Side-chain replacements in a minibinder for a CarD-like/TRCF domain protein

The target is a CarD-like/TRCF domain-containing protein from Lachnospiraceae.

Target sequence: MFQKKQYIYSETQGVCRVDNIVTLKTKKRAPVQYYVLQSVFEPQQVSYIPVSGHKVELRELFSTEEAKRLDKSELAKKDYKIQDAVDFVLNREKGKDGTSN

Starting binder, the first baseline: MSPLERVLMKVIKALRNGDGEGMEETFREAKKFFNIDQEIFLEIMEDSSEDKMKKGELPYELYMILKDFFEKKLKKYLAQ

The predicted pose of the binder on its target:
Amino acid sequence: MFQKKQYIYSETQGVCRVDNIVTLKTKKRAPVQYYVLQSVFEPQQVSYIPVSGHKVELRELFSTEEAKRLDKSELAKKDYKIQDAVDFVLNREKGKDGTSN
Amino acid sequence: MSPLERVLMKVIKALRNGDGEGMEETFREAKKFFNIDQEIFLEIMEDSSEDKMKKGELPYELYMILKDFFEKKLKKYLAQ
Repeated sequence: MFQKKQYIYSETQGVCRVDNIVTLKTKKRAPVQYYVLQSVFEPQQVSYIPVSGHKVELRELFSTEEAKRLDKSELAKKDYKIQDAVDFVLNREKGKDGTSN
Repeated sequence: MSPLERVLMKVIKALRNGDGEGMEETFREAKKFFNIDQEIFLEIMEDSSEDKMKKGELPYELYMILKDFFEKKLKKYLAQ
């Protein structure tokens, strides 16, 4: 289970911070815990993802070694969220010319 | 006030002004900022509006309009 304030990778939103873990319920449903994820690169976008049984794949953020291997790779070229996460892990400013350092 | 409750308050405001187009626009804008299971989102909106009606904070006739609005949205998503 991810922790509050942890940075993680979402397959749909890229790198996110776990801003909170909340319990939501409705009259038709039992209470369910949710991660409240804030996109790092689009901070106004907020996701409510169930802690368990979620269809969206969530994983721990890339290691430095993984980020170096993915940097400017074919996969990162096909999916901007991967390159964004690589840039985040390697502590780069977004919007540079795309050259790896 | 939670981000979800803020959406409901904006929809209620549009409804109280007779602004049906404003209700639609408010809902569409909320979807830009929220990535949440749509069924759960709509159920929270309906349950919250019912709670306000029971507390006397929302007239029954306006609650019924909101209920119908949210139920139609739910049907639309389930038909996809």

All structures and effects on binding described here are computed rather than measured.

Problem 1. Is the F33N mutant going to bind the target worse than the baseline?

Solution. No, it is predicted to bind far better. In binder helix 2, Phe33 rests against target Gln44 and shares a backbone hydrogen bond with target Val46. Asn33 keeps both contacts and adds a hydrogen bond to target Gln45, so a small amide seems to suit this polar loop better than an aromatic ring. F33N is carried forward as the baseline.

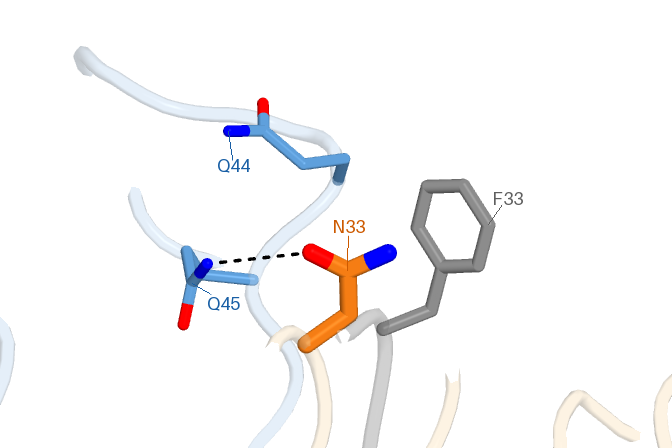
F33N beside target Gln44 and Gln45, with the old side chain gray, the new one orange and target residues blue. Throughout, dashed lines are the polar contacts of just the one model drawn; a bond that most other predictions lack is treated as absent in the text.

Problem 2. Claim: I40A+E43Q is a better binder than the baseline. Agree or disagree?

Solution. Disagree; its predicted binding is far worse. In binder helix 3, Ile40 lies against target Arg29, whereas Ala40 only grazes Arg29 and Tyr34. Binder Gln43 retains Glu43's hydrogen bond to target Thr26 but loses the salt bridge to Arg29 and the packing against Lys28. Lost bulk, lost charge or both could be responsible.

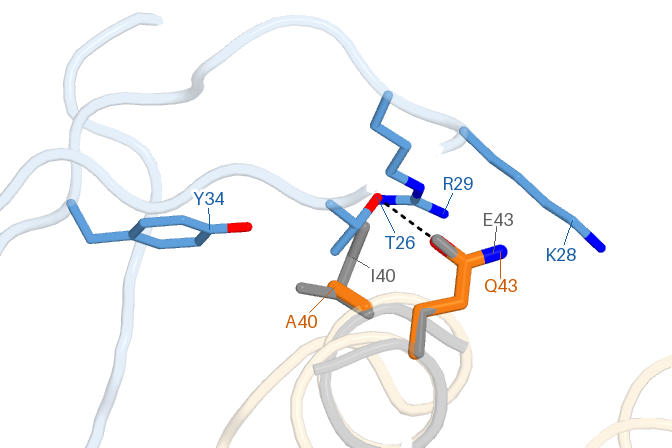
I40A+E43Q with target Thr26, Lys28, Arg29 and Tyr34.

Problem 3. Does F34L+D47Y confer improved recognition of the target?

Solution. No, predicted recognition worsens. In the binder's loop, Phe34 touches target Val46 and Tyr48, while Leu34 reaches only Val46. In helix 3, Tyr47 adds contact with target Lys25 but gives up Asp47's hydrogen bond to the target Lys27 backbone. Binder Glu43 also loses its bond to target Thr26. The added packing apparently cannot repay these losses.

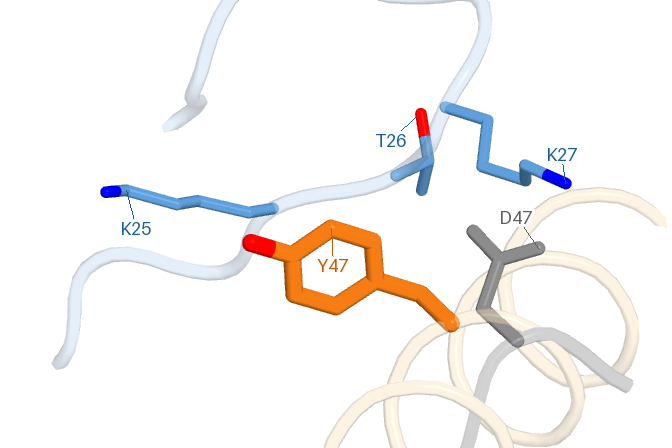
D47Y with target Lys25, Thr26 and Lys27.

Problem 4. Is E39R+D47G going to bind the target worse?

Solution. Yes, far worse in the prediction, which finds no reliable bound arrangement. In the baseline, Glu39 of helix 3 forms a salt bridge with target Arg29. An arginine there may repel that partner, while glycine removes the binder side chain that meets target Thr26 and Lys27 and may loosen the helix.

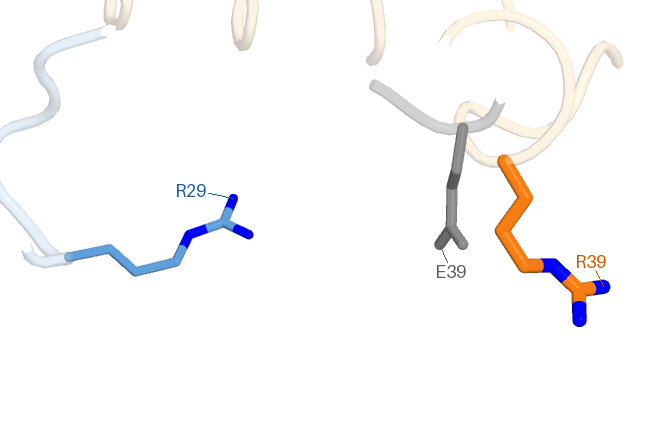
E39R with target Arg29.

Problem 5. Claim: N35L is a better binder than the baseline. Agree or disagree?

Solution. Disagree; it is expected to bind far worse. In the binder's loop, Leu35 preserves the backbone hydrogen bonds to target Val46 and Tyr48 and gains contact with Ile49, but Asn35's hydrogen bond to target Ser47 disappears. That polar link seems to matter more here than extra hydrophobic contact.

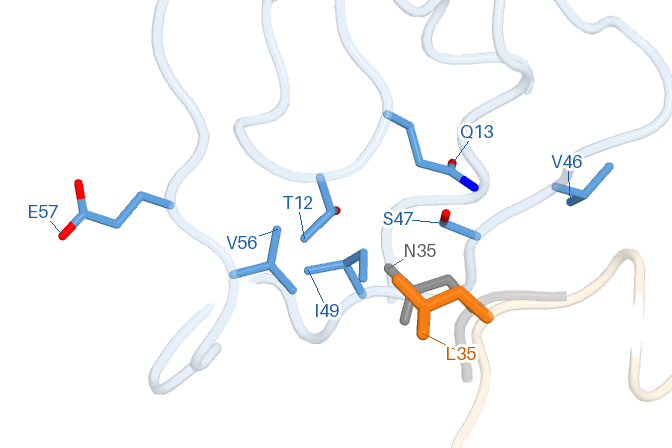
N35L with nearby target residues, including Val46, Ser47 and Ile49.

Problem 6. Does I36V improve recognition of the target?

Solution. No, computed recognition worsens greatly. At this binder loop position, both isoleucine and valine sit against target Tyr48, so the contacts do not explain the drop. Valine is one carbon smaller and may fill the space less snugly.

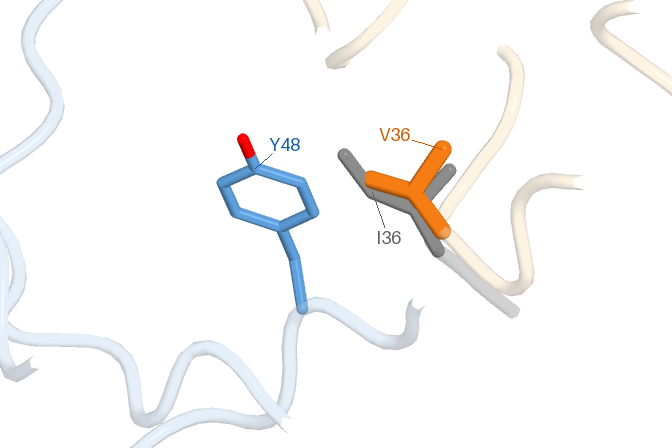
I36V with target Tyr48.

Problem 7. Will the E50K mutant bind the target worse?

Solution. Yes, it is predicted to bind worse. Glu50 in binder helix 3 forms a salt bridge with target Lys27. The replacement puts a positive charge near that same lysine, probably turning attraction into repulsion.

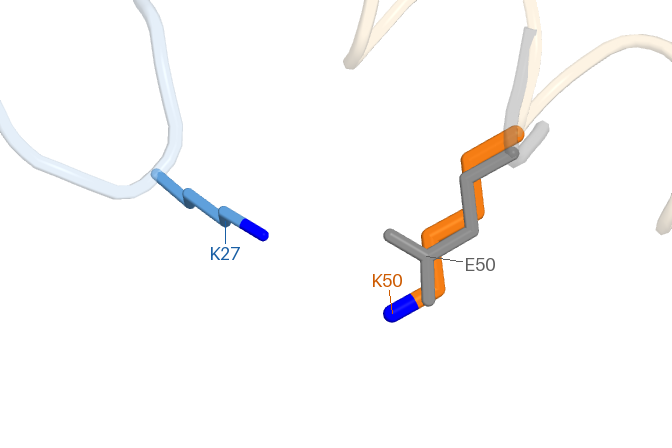
E50K with target Lys27.

Problem 8. Claim: N35M+D47L binds better than the baseline. Agree or disagree?

Solution. Disagree; modelled binding is far worse, and the mutant's placement is uncertain. Binder Asn35 and Asp47 hydrogen-bond to target Ser47 and the Lys27 backbone, respectively. Neither hydrophobic replacement is suited to that role, which plausibly accounts for the decline.

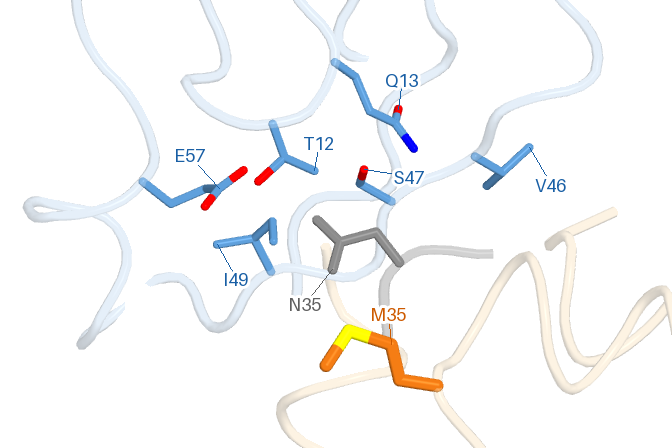
N35M overlaid on the baseline's pose, near target residues including Val46, Ser47 and Ile49.

Problem 9. Does I40M+D47Y confer improved recognition of the target?

Solution. No, predicted recognition falls sharply, with no dependable complex to inspect. Flexible methionine replaces the branched binder side chain beside target Arg29, and tyrosine again removes the carboxylate beside target Lys27. Both mutants with Tyr47 so far fare poorly, but neither isolates its effect.

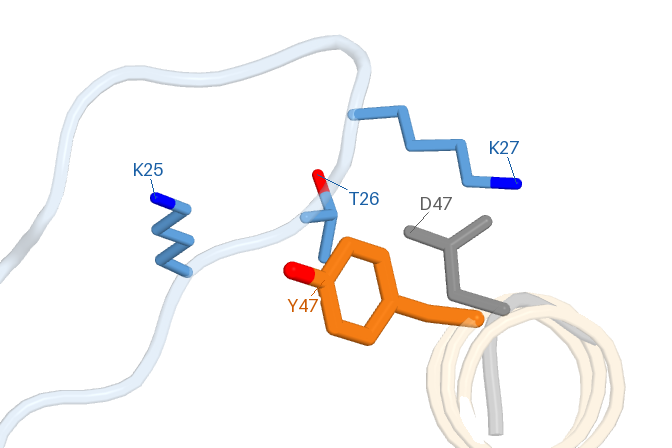
D47Y overlaid on the baseline's pose, with target Lys25, Thr26 and Lys27.

Problem 10. Is I40W+E43T going to bind the target worse?

Solution. Yes, it is expected to bind far worse, and its position on the target is unresolved. Binder Ile40 and Glu43 both meet target Arg29 in the baseline. Tryptophan may crowd that spot, and short, neutral threonine cannot supply the salt bridge.

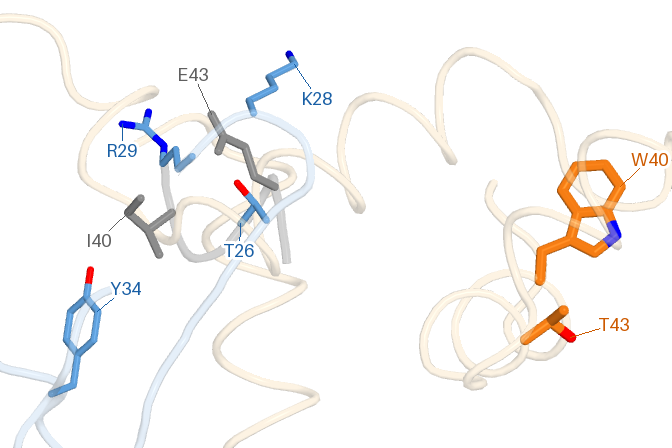
I40W+E43T overlaid on the baseline's pose, with target Thr26, Lys28, Arg29 and Tyr34.

Problem 11. Claim: E43Q+D47Y is a better binder than the baseline. Agree or disagree?

Solution. Disagree; computed binding is far worse, and no trustworthy arrangement emerges. The replacements take two negative charges from binder helix 3 where it faces target Lys27, Lys28 and Arg29. This likely spoils the electrostatic match with that basic loop.

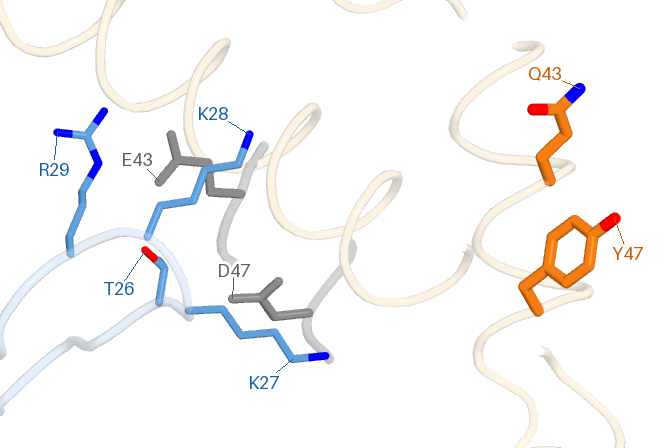
E43Q+D47Y overlaid on the baseline's pose, with target Thr26, Lys27, Lys28 and Arg29.

Problem 12. Does N33Y+N35F improve recognition of the target?

Solution. No, predicted recognition is far worse, and the new contacts cannot be assigned. Binder Asn33 and Asn35 hydrogen-bond to target Gln45 and Ser47, respectively. Large rings probably fit these polar sites poorly, in keeping with asparagine's advantage in the single replacements at each position.

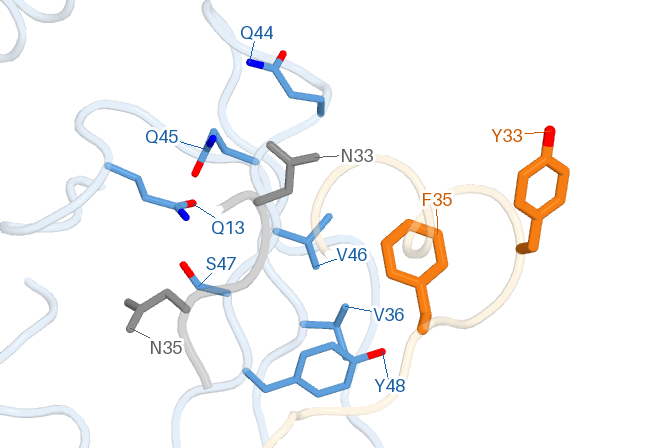
N33Y+N35F overlaid on the baseline's pose, near target residues including Gln44, Gln45 and Ser47.

Problem 13. Is the K32S mutant going to bind the target worse?

Solution. No, it is predicted to bind about equally. Position 32 in binder helix 2 hydrogen-bonds to target Gln45 through its backbone, with either lysine or serine present. That may be why the replacement matters so little. The baseline keeps Lys32.

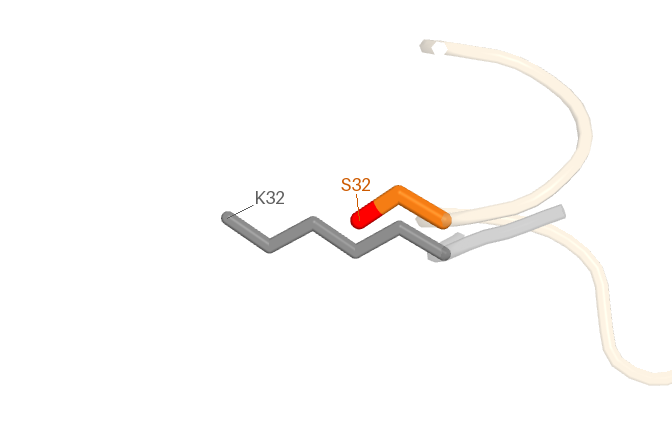
K32S, with no target residue near enough to be drawn.

Problem 14. Claim: K32Y+E43L binds better than the baseline. Agree or disagree?

Solution. Disagree; modelled binding is far worse, with no convincing placement. Leucine cannot reproduce binder Glu43's hydrogen bond to target Thr26 or its salt bridge to Arg29. This is the likelier cause, since binder position 32 tolerates serine, although a bulky tyrosine there could have its own cost.

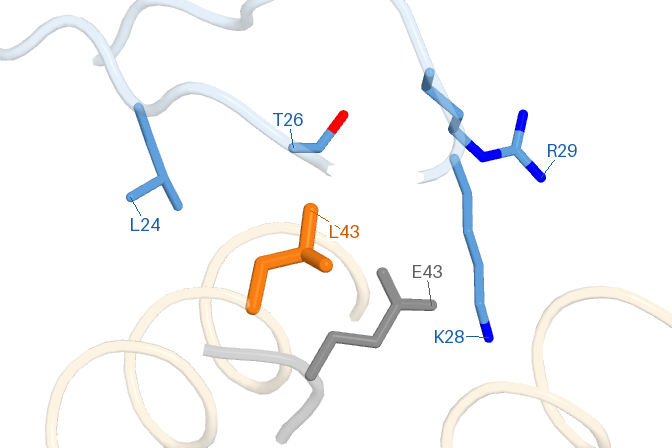
E43L with target Leu24, Thr26, Lys28 and Arg29.

Problem 15. Does E39M+E43W confer improved recognition of the target?

Solution. No, computed recognition drops steeply, leaving the bound structure uncertain. Binder Glu39 and Glu43 both form salt bridges with target Arg29 in the baseline. Methionine and tryptophan offer it no negative charge, and their hydrophobic bulk seems a poor substitute.

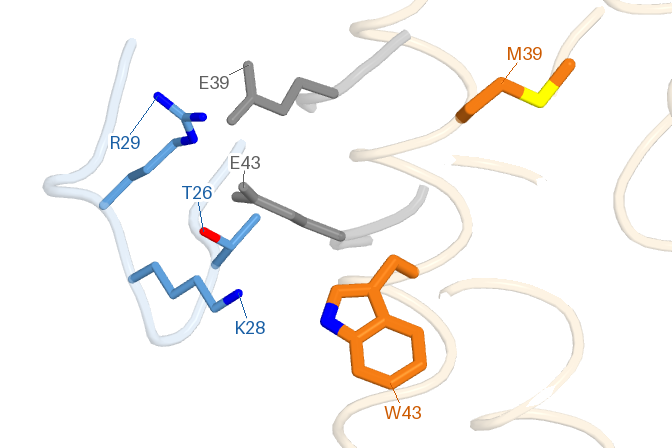
E39M+E43W overlaid on the baseline's pose, with target Thr26, Lys28 and Arg29.

Problem 16. Will L15A+I40L bind the target worse?

Solution. No, it is predicted to bind better. Binder Leu40 keeps the contact with target Arg29 and also reaches Tyr34, while Asp37 in the binder's loop gains a salt bridge to target Arg29. Position 15 in helix 1 has no consistent target contact as leucine or alanine. A better fit at position 40 is plausible, but an indirect effect of Ala15 cannot be excluded. Both replacements join F33N in the baseline.

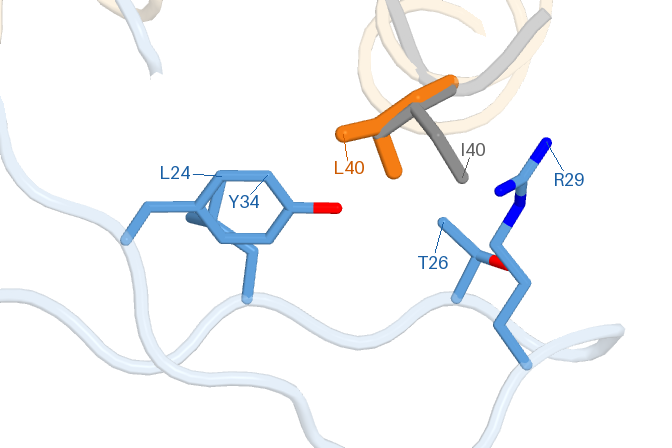
I40L with target Leu24, Thr26, Arg29 and Tyr34.

Problem 17. Claim: L4Y+N33Q is a better binder than the baseline. Agree or disagree?

Solution. Disagree; it is expected to bind far worse and cannot be placed reliably. Leu4 in binder helix 1 leans on target Tyr48, where tyrosine may be too large. Glutamine keeps the amide of binder Asn33, but its extra length may misalign the bond to target Gln45. Either change could be responsible.

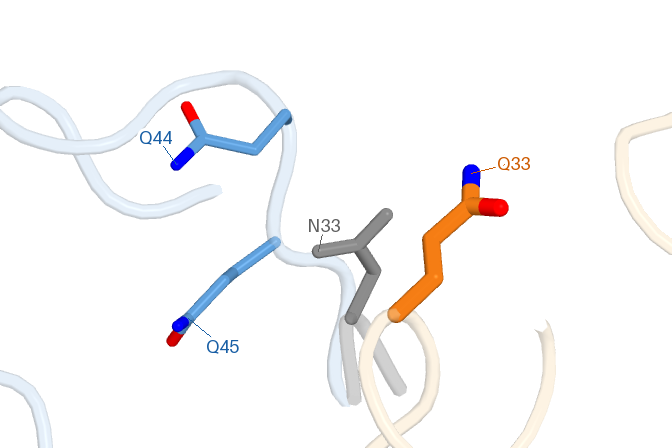
N33Q with target Gln44 and Gln45.

The best design overall is L15A+F33N+I40L. It is predicted to bind far better than the starting binder, with a confidently modelled interface.

Final sequence: MSPLERVLMKVIKAARNGDGEGMEETFREAKKNFNIDQELFLEIMEDSSEDKMKKGELPYELYMILKDFFEKKLKKYLAQ

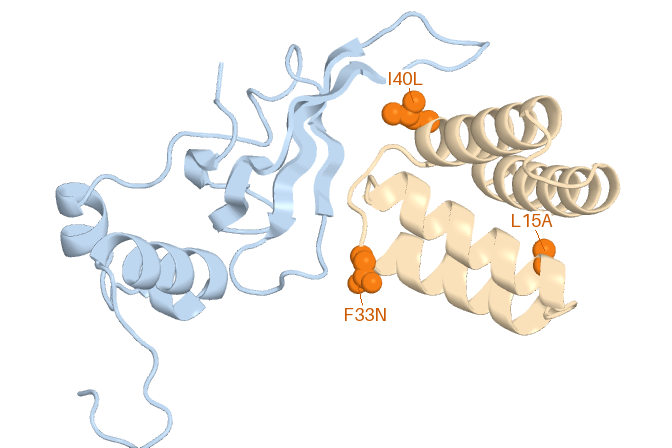
The final complex, with the target pale blue, the binder pale orange and side chains that differ from the start as orange spheres.

Along the target stretch from Gln44 to Tyr48, the predictions favor backbone pairing supported by small amides. Binder Asn33 bonds to target Gln45 and binder Asn35 to target Ser47, and single replacements support both choices. Binder Leu4, Phe34 and Ile36 supply hydrophobic packing on target Tyr48, and even trimming Ile36 to valine is costly.

At the target's basic loop, from Thr26 to Arg29, the predictions favor an acidic binder face with Glu43, Asp47 and Glu50, plus a medium aliphatic side chain such as leucine at position 40. Of these, only Glu50 is tested alone, so the others rest on paired replacements. The predictions argue against neutralizing or reversing these charges, and against trading the binder's hydrogen-bonding side chains for hydrophobic bulk.